# Fitting a minibinder to the sheet face of a DUF4242 protein

An exposed β-sheet poses an awkward chemical problem: a partner must cover its greasy side chains while satisfying the polar groups scattered among them. Here the sheet belonged to a DUF4242 domain-containing protein from Rhodobacterales, and the partner was a 71-residue minibinder. All structures and binding effects below, however plausible, were predicted rather than measured.

Target sequence: MKHWLAIHTYSNNETKREWQSPPESGPSTDEEFIRIGTFKNAKCLQQWMGTEDFFFCHWKAETEDDIYQALKELGSDMTLQTVVYESHRFVSAYKLTGEEIAYPPFKPLSE

Starting binder: SFDKKVKEVLEELEKRLGAKPVVLLETEDKAVYIFYASNGDTAVVLVDKRLGKIVVNINGESEVLKVSDNQ

This is the structural model for those sequences.
Amino acid sequence: MKHWLAIHTYSNNETKREWQSPPESGPSTDEEFIRIGTFKNAKCLQQWMGTEDFFFCHWKAETEDDIYQALKELGSDMTLQTVVYESHRFVSAYKLTGEEIAYPPFKPLSE
Amino acid sequence: SFDKKVKEVLEELEKRLGAKPVVLLETEDKAVYIFYASNGDTAVVLVDKRLGKIVVNINGESEVLKVSDNQ
Repeated sequence: MKHWLAIHTYSNNETKREWQSPPESGPSTDEEFIRIGTFKNAKCLQQWMGTEDFFFCHWKAETEDDIYQALKELGSDMTLQTVVYESHRFVSAYKLTGEEIAYPPFKPLSE
Repeated sequence: SFDKKVKEVLEELEKRLGAKPVVLLETEDKAVYIFYASNGDTAVVLVDKRLGKIVVNINGESEVLKVSDNQ
């Protein structure tokens, strides 16, 4: 399983308000949010949402398309536009394992 | 080309908003750019070269651009 940064923007101001406001139904706790973000081939591990027109999620999945499929199953593809970026190192104070830090493949800077 | 279209989108937004993009992320095939205009206008640009997709959000309204040889 790989780690991914998902960068989202809202489809419109109405969907921004919906994402940034307490729902009438749906998850109200972090436990519920993470539970509904868990799929056979992808799991949402973290979200970082501010007041801007974009926000971030951290996903665990084998491929980009596993994440896009999860977003489709959530219906989030109707309210968000998303790009995903692979992240090779995951380190978190909330989950200390004692394992060695991962390193991405070295790519030299282009000229 | 896709890269040319991305450049055109960024140049148009720079002119329209009077602001240079902040590069949040830029890789071989992905990019995210943020514009903050002095009048409070904002734009978010998402680029996915693998999907041939550019998303332009201006002040919370998104438009999806699918790029082809003639688009």

The target offered a hydrophobic patch of I7, F54, F56, V83 and Y85, bordered by acidic E52, D53, E64 and D65 and by a polar stretch from T9 to N13. The binder met it with five strands and their loops. Each variant was compared with its parent, the best design up to that point.

## 1. K30L and V32A

With K30L and V32A in strand 2, the binder was predicted to bind less strongly. Its K30 had formed a salt bridge with target E64, lain against V83 and hydrogen-bonded to the V84 backbone, while its V32 touched target I7. No reliable pose emerged. Leucine cannot supply lysine's polar interactions, a possible cost, though the two changes were not separated.

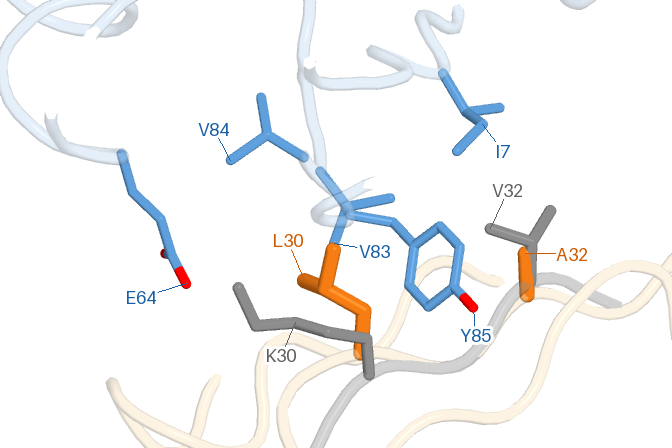
K30L and V32A laid onto the parent's pose near target I7, E64 and V83, with old side chains gray, new ones orange and target residues blue. In every panel, a dashed line is a polar contact in that particular model; only those that persist from model to model count as bonds in the text.

## 2. L25I and Y36F

The computed verdict on L25I with Y36F was detrimental. Binder L25, in strand 1, had rested on target Y85, and Y36, in strand 2, on E52. Moving leucine's branch and removing a hydroxyl near an acid could each matter, but the placement was too uncertain to tell.

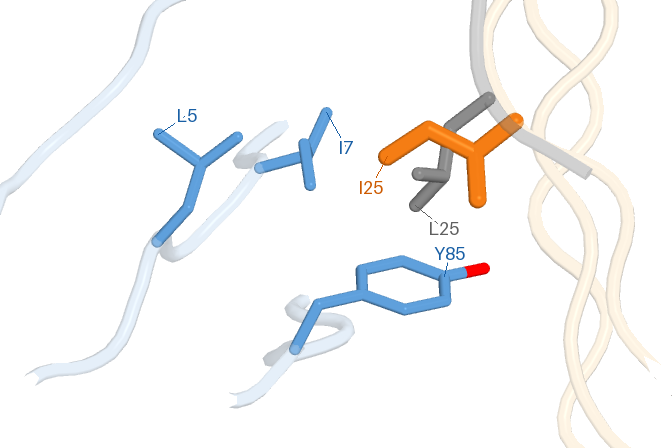
L25I beside target L5, I7 and Y85.

## 3. L25R, V32I and E61I

The affinity of the L25R, V32I, E61I variant was estimated to be below the parent's. The original side chains had touched target Y85, I7 and N12, respectively. The changes brought charge and bulk to the hydrophobic patch and a greasy group to a polar loop, all plausible mismatches, but no dependable pose was found.

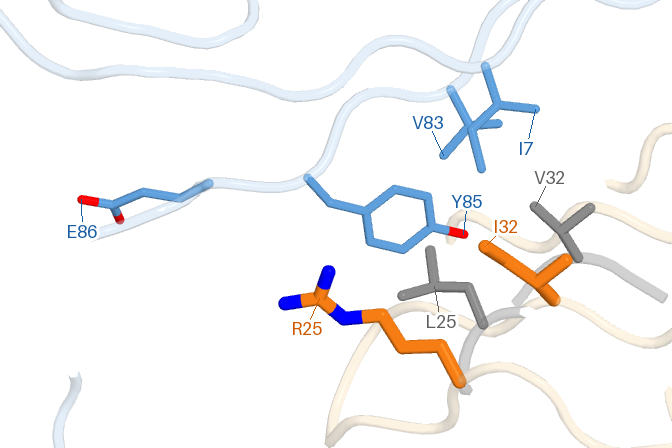
V32I and L25R near target I7, V83, Y85 and E86.

## 4. L25Y, Y36D and S62A

Assessed for binding, the L25Y, Y36D, S62A variant was predicted to be weaker than the parent. Binder S62, in strand 5, had hydrogen-bonded to the backbones of target Y10 and S11. Its hydroxyl was now gone, a larger ring replaced the leucine facing Y85, and an acid replaced the tyrosine facing E52. Repulsion may have contributed, although the new contacts could not be resolved.

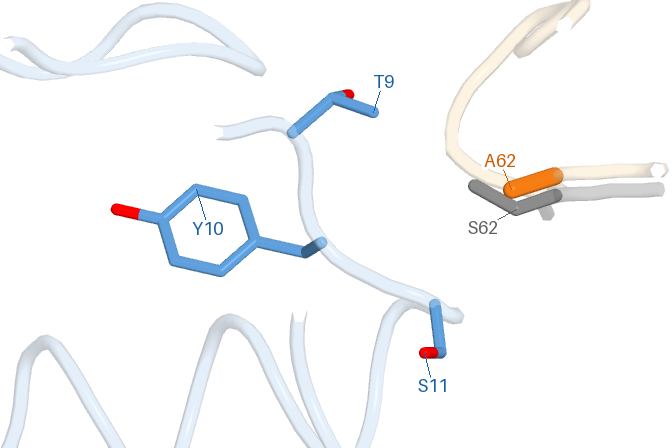
S62A beside target T9, Y10 and S11.

## 5. V32L and E61Q

Given V32L and E61Q, the binder was expected to hold the target less tightly. The parent's contacts here were with target I7 and N12. Leucine may have crowded I7, and glutamine removed a charge from strand 5, but without a trustworthy pose the cause stayed open.

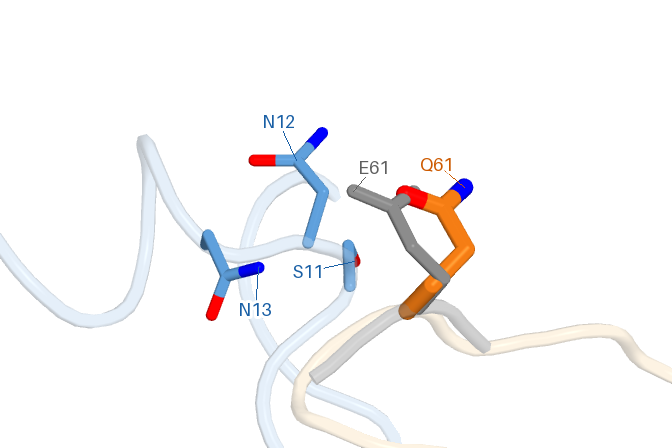
E61Q laid onto the parent's pose beside target S11, N12 and N13.

## 6. E28F and T42K

E28F with T42K was computed to be strongly beneficial, and this variant became the parent. In strand 3, the threonine's hydrogen bond to target D53 gave way to a lysine that lay along D53 and formed a salt bridge, despite the nearby positive charge of target K16. Loop residue 28 lost its salt bridge to target K107 and made no lasting contact. The new ion pair was the likelier explanation, though it was not tested alone.

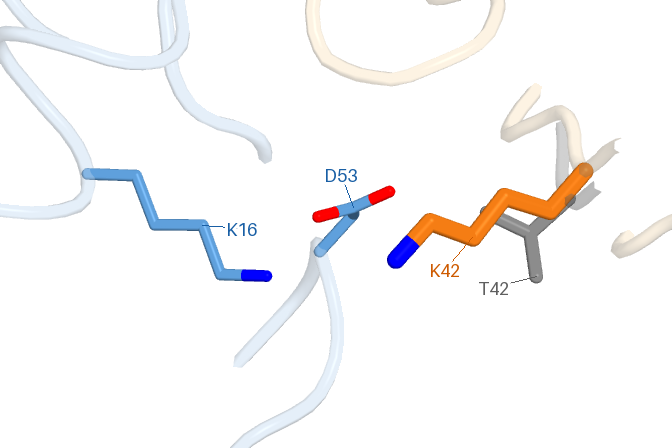
T42K with target K16 and D53.

## 7. L46I and R50N

Estimated affinity fell far below the parent's with L46I and R50N. Binder L46, in strand 3, had nestled against target T9, Q81 and T82, while loop residue R50 formed salt bridges with E64 and D65. The variant could not be placed reliably. Altered branching and the loss of a charge suited to those acids were both plausible causes.

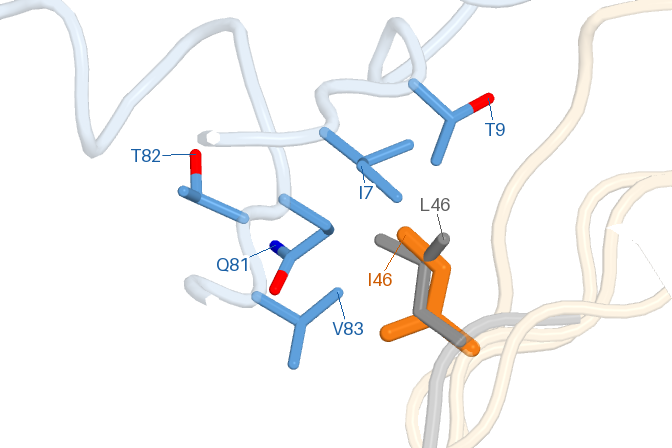
L46I among target I7, T9, Q81, T82 and V83.

## 8. G18K, F28E and K66E

The G18K, F28E, K66E variant was predicted to bind more strongly and became the parent. None of these loop or strand 5 positions held a persistent target contact before or after, and the restored E28 did not recover its salt bridge. Binder E61 gained a hydrogen bond to target N13, but the contacts otherwise left the gain unexplained.

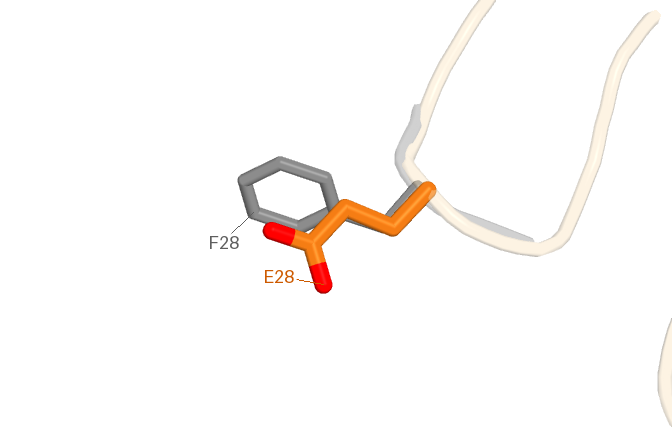
F28E, with no target residue close enough to be drawn.

## 9. L25V, N59H and S62H

Introducing L25V, N59H and S62H weakened predicted binding greatly. Binder V25 touched target I7 as well as Y85. However, loop residue 59 lost its backbone hydrogen bond to target N13, and H62 lost all of serine's contacts with Y10 and S11. Binder N57 also lost its hydrogen bond to target T9, suggesting that the histidines had disturbed this polar edge.

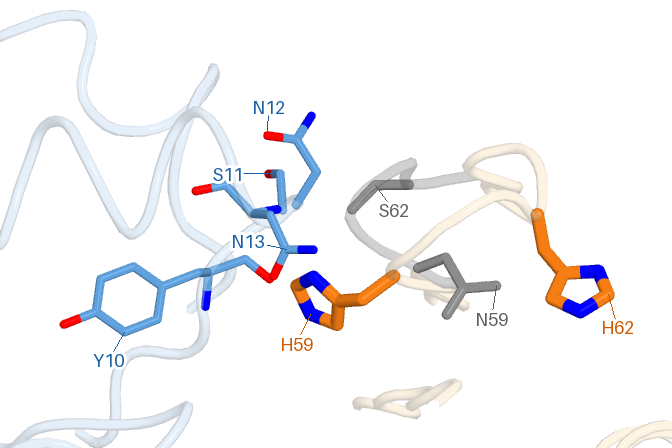
N59H and S62H beside target Y10 through N13, with the old binder laid onto the new pose.

## 10. Y36F and L46R

The modelled effect of Y36F with L46R was severely detrimental. Binder Y36 had been hydrogen-bonded to target E52, which phenylalanine's side chain cannot do. L46 had fitted against target T9, Q81, T82 and V83, probably a poor place for a long, charged arginine. No credible pose was available to check either idea.

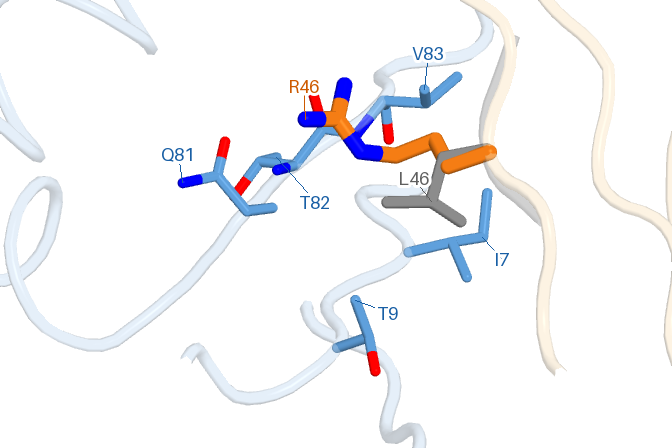
L46R laid onto the parent's pose among target I7, T9, Q81, T82 and V83.

## 11. V32A and I34V

With V32A and I34V, estimated affinity rose above the parent's, and both changes were kept. The smaller strand 2 residues still reached target I7 and F54, respectively. Binder L25 gained contact with I7 and L24 moved from F56 to F54, while E61 lost its hydrogen bond to N13. Trimming perhaps let the sheets settle together. V32A had also appeared in variant 1, so its value may depend on the surrounding sequence.

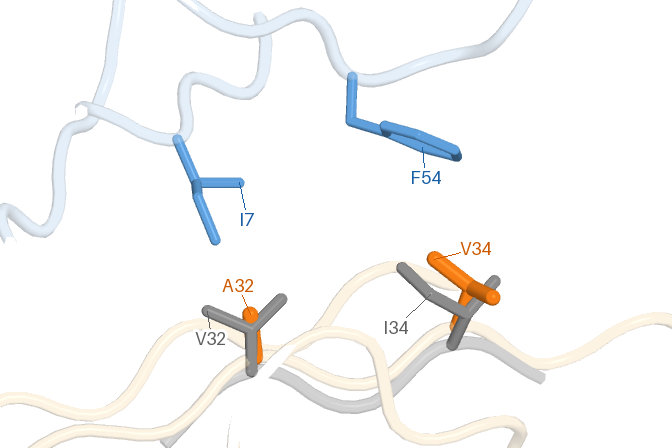
V32A and I34V against target I7 and F54.

## 12. L24D, L46I and V47S

The L24D, L46I, V47S variant was predicted to bind far less strongly than the parent. In strand 1, aspartate gave up leucine's contact with target F54, as might be expected of a charge facing an aromatic ring. Binder I46 kept T9 and V83 but lost Q81 and T82, and position 47 still only grazed V83. Binder L25 also stopped packing against I7 and Y85, so eroded packing probably outweighed new backbone hydrogen bonds to Y85.

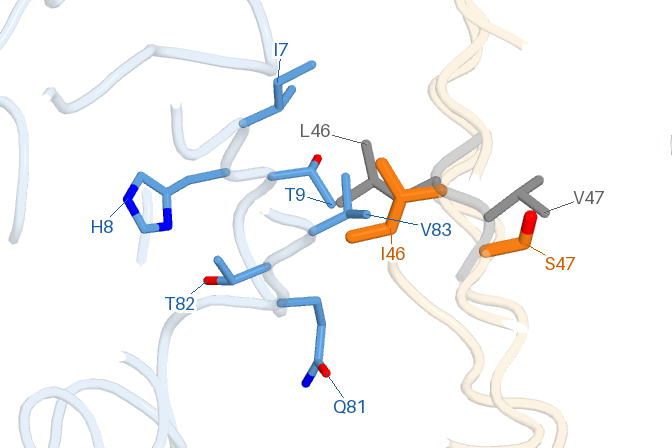
L46I and V47S near target I7, T9, Q81, T82 and V83.

## 13. K7R, V22T and A31G

Carrying K7R, V22T and A31G, the binder was expected to bind more strongly, and it became the parent. Binder positions 7, in the helix, and 22, in strand 1, had no stable target contact in either form, and position 31, in strand 2, still merely brushed target V83. The contacts did not account for the gain.

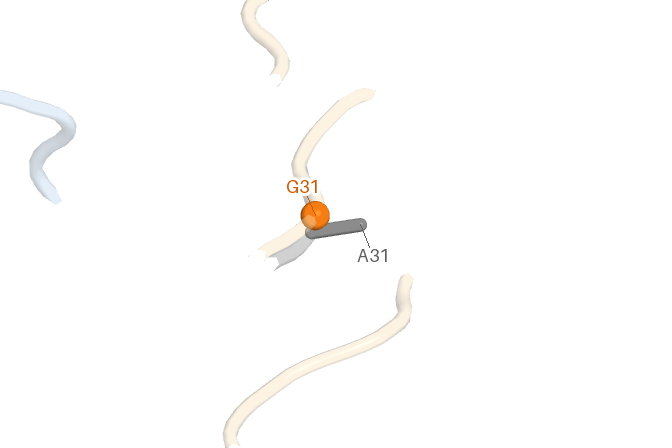
A31G, with no target residue near enough to be drawn.

## 14. L25F, V34T and S62N

The computed verdict on L25F, V34T and S62N was strongly detrimental. Binder F25 added target V83 to its contacts with I7 and Y85, T34 stayed on F54, and N62 preserved serine's interactions. Elsewhere, binder N57 and N59 lost their hydrogen bonds to T9 and N13, and V44 left D53. Added bulk may have shifted the fit, and threonine's hydroxyl may have suited F54 poorly.

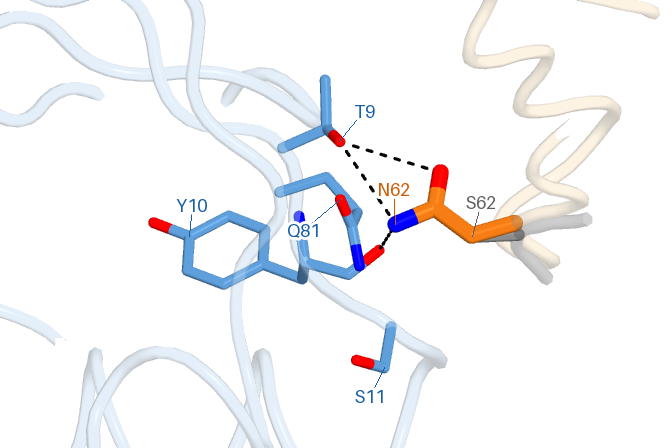
S62N beside target T9, Y10, S11 and Q81.

## 15. K30H, R50N and N59K

The affinity of the K30H, R50N, N59K variant was estimated to be far below the parent's. Binder H30 hydrogen-bonded to target E64 and the V84 backbone but made no salt bridge. N50 lost both of arginine's salt bridges, and K59 lost the backbone hydrogen bond to N13. Binder K42 switched from D53 to E52, and L51 left Y68. Removing both positive partners of target E64 was probably costly.

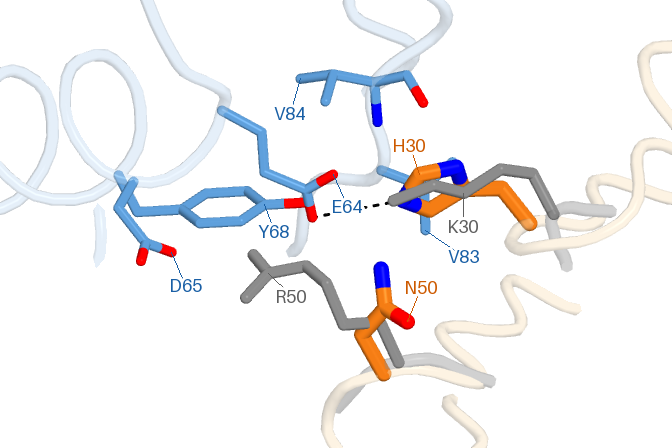
K30H and R50N near target E64, D65, Y68, V83 and V84.

## 16. K53I and V64H

For K53I with V64H, predicted binding was much weaker than the parent's. Binder K53, in strand 4, had hydrogen-bonded to target Q81, and V64, in strand 5, had leaned against it. Isoleucine made no lasting contact, while histidine replaced the packing with a hydrogen bond. Q81 apparently preferred the original arrangement of polar and nonpolar partners.

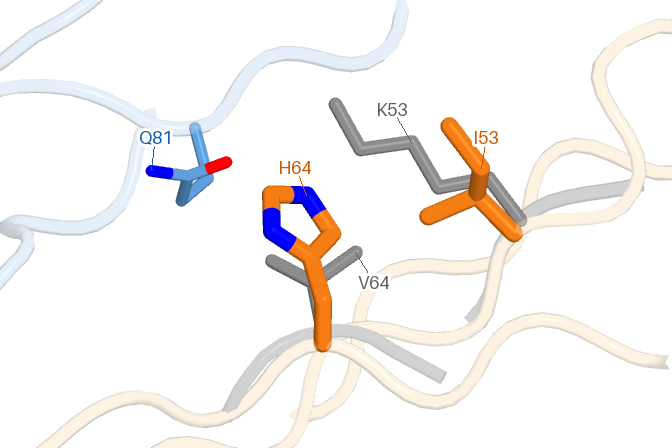
V64H and K53I around target Q81.

## 17. V44L and L51K

Changing the parent by V44L and L51K was predicted to reduce binding sharply. In strand 3, L44 kept target T9 but exchanged D53 for F54, while loop residue K51 stayed against Y68. Binder A32 lost contact with I7, and N59 its hydrogen bond to N13. The longer leucine may have wedged the sheets apart, though the new charge could also have contributed.

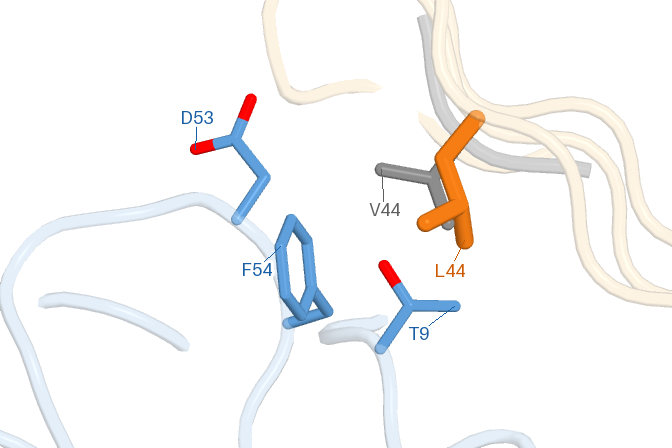
V44L among target T9, D53 and F54.

## What the predictions favor for this target

The best design was variant 13, carrying K7R, G18K, V22T, A31G, V32A, I34V, T42K and K66E. It had a confidently modelled interface and was predicted to bind far more strongly than the start.

Final binder: SFDKKVREVLEELEKRLKAKPTVLLETEDKGAYVFYASNGDKAVVLVDKRLGKIVVNINGESEVLEVSDNQ

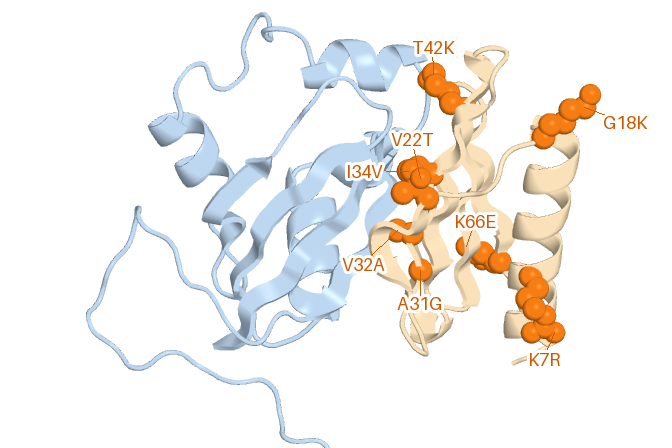
The final complex, with the target pale blue, the binder pale orange and side chains that differ from the start as orange spheres.

Because changes came in groups, the preferences at single positions remain inferences. The predictions favored a compact aliphatic face on the binder: L24 and L25 over target F54, F56, I7 and Y85, small A32 and V34 against I7 and F54, and V44 and L46 beside T9.

Around that face they favored long, positive side chains at the target's acids, with binder K30 and R50 at E64, R50 also at D65, and K42 at D53. Binder Y36 supplied a hydrogen bond to E52, L51 covered Y68, and K53 and V64 gave Q81 a polar and a nonpolar partner. Small polar N57 and S62, with the backbone of N59 and G60, secured the target's stretch from T9 to N13.

The changes to avoid, by these predictions, were charge or extra bulk in the hydrophobic face, replacement of L25 or L46 even by close relatives, loss of the positive partners for E64, and large side chains at binder positions 59 and 62.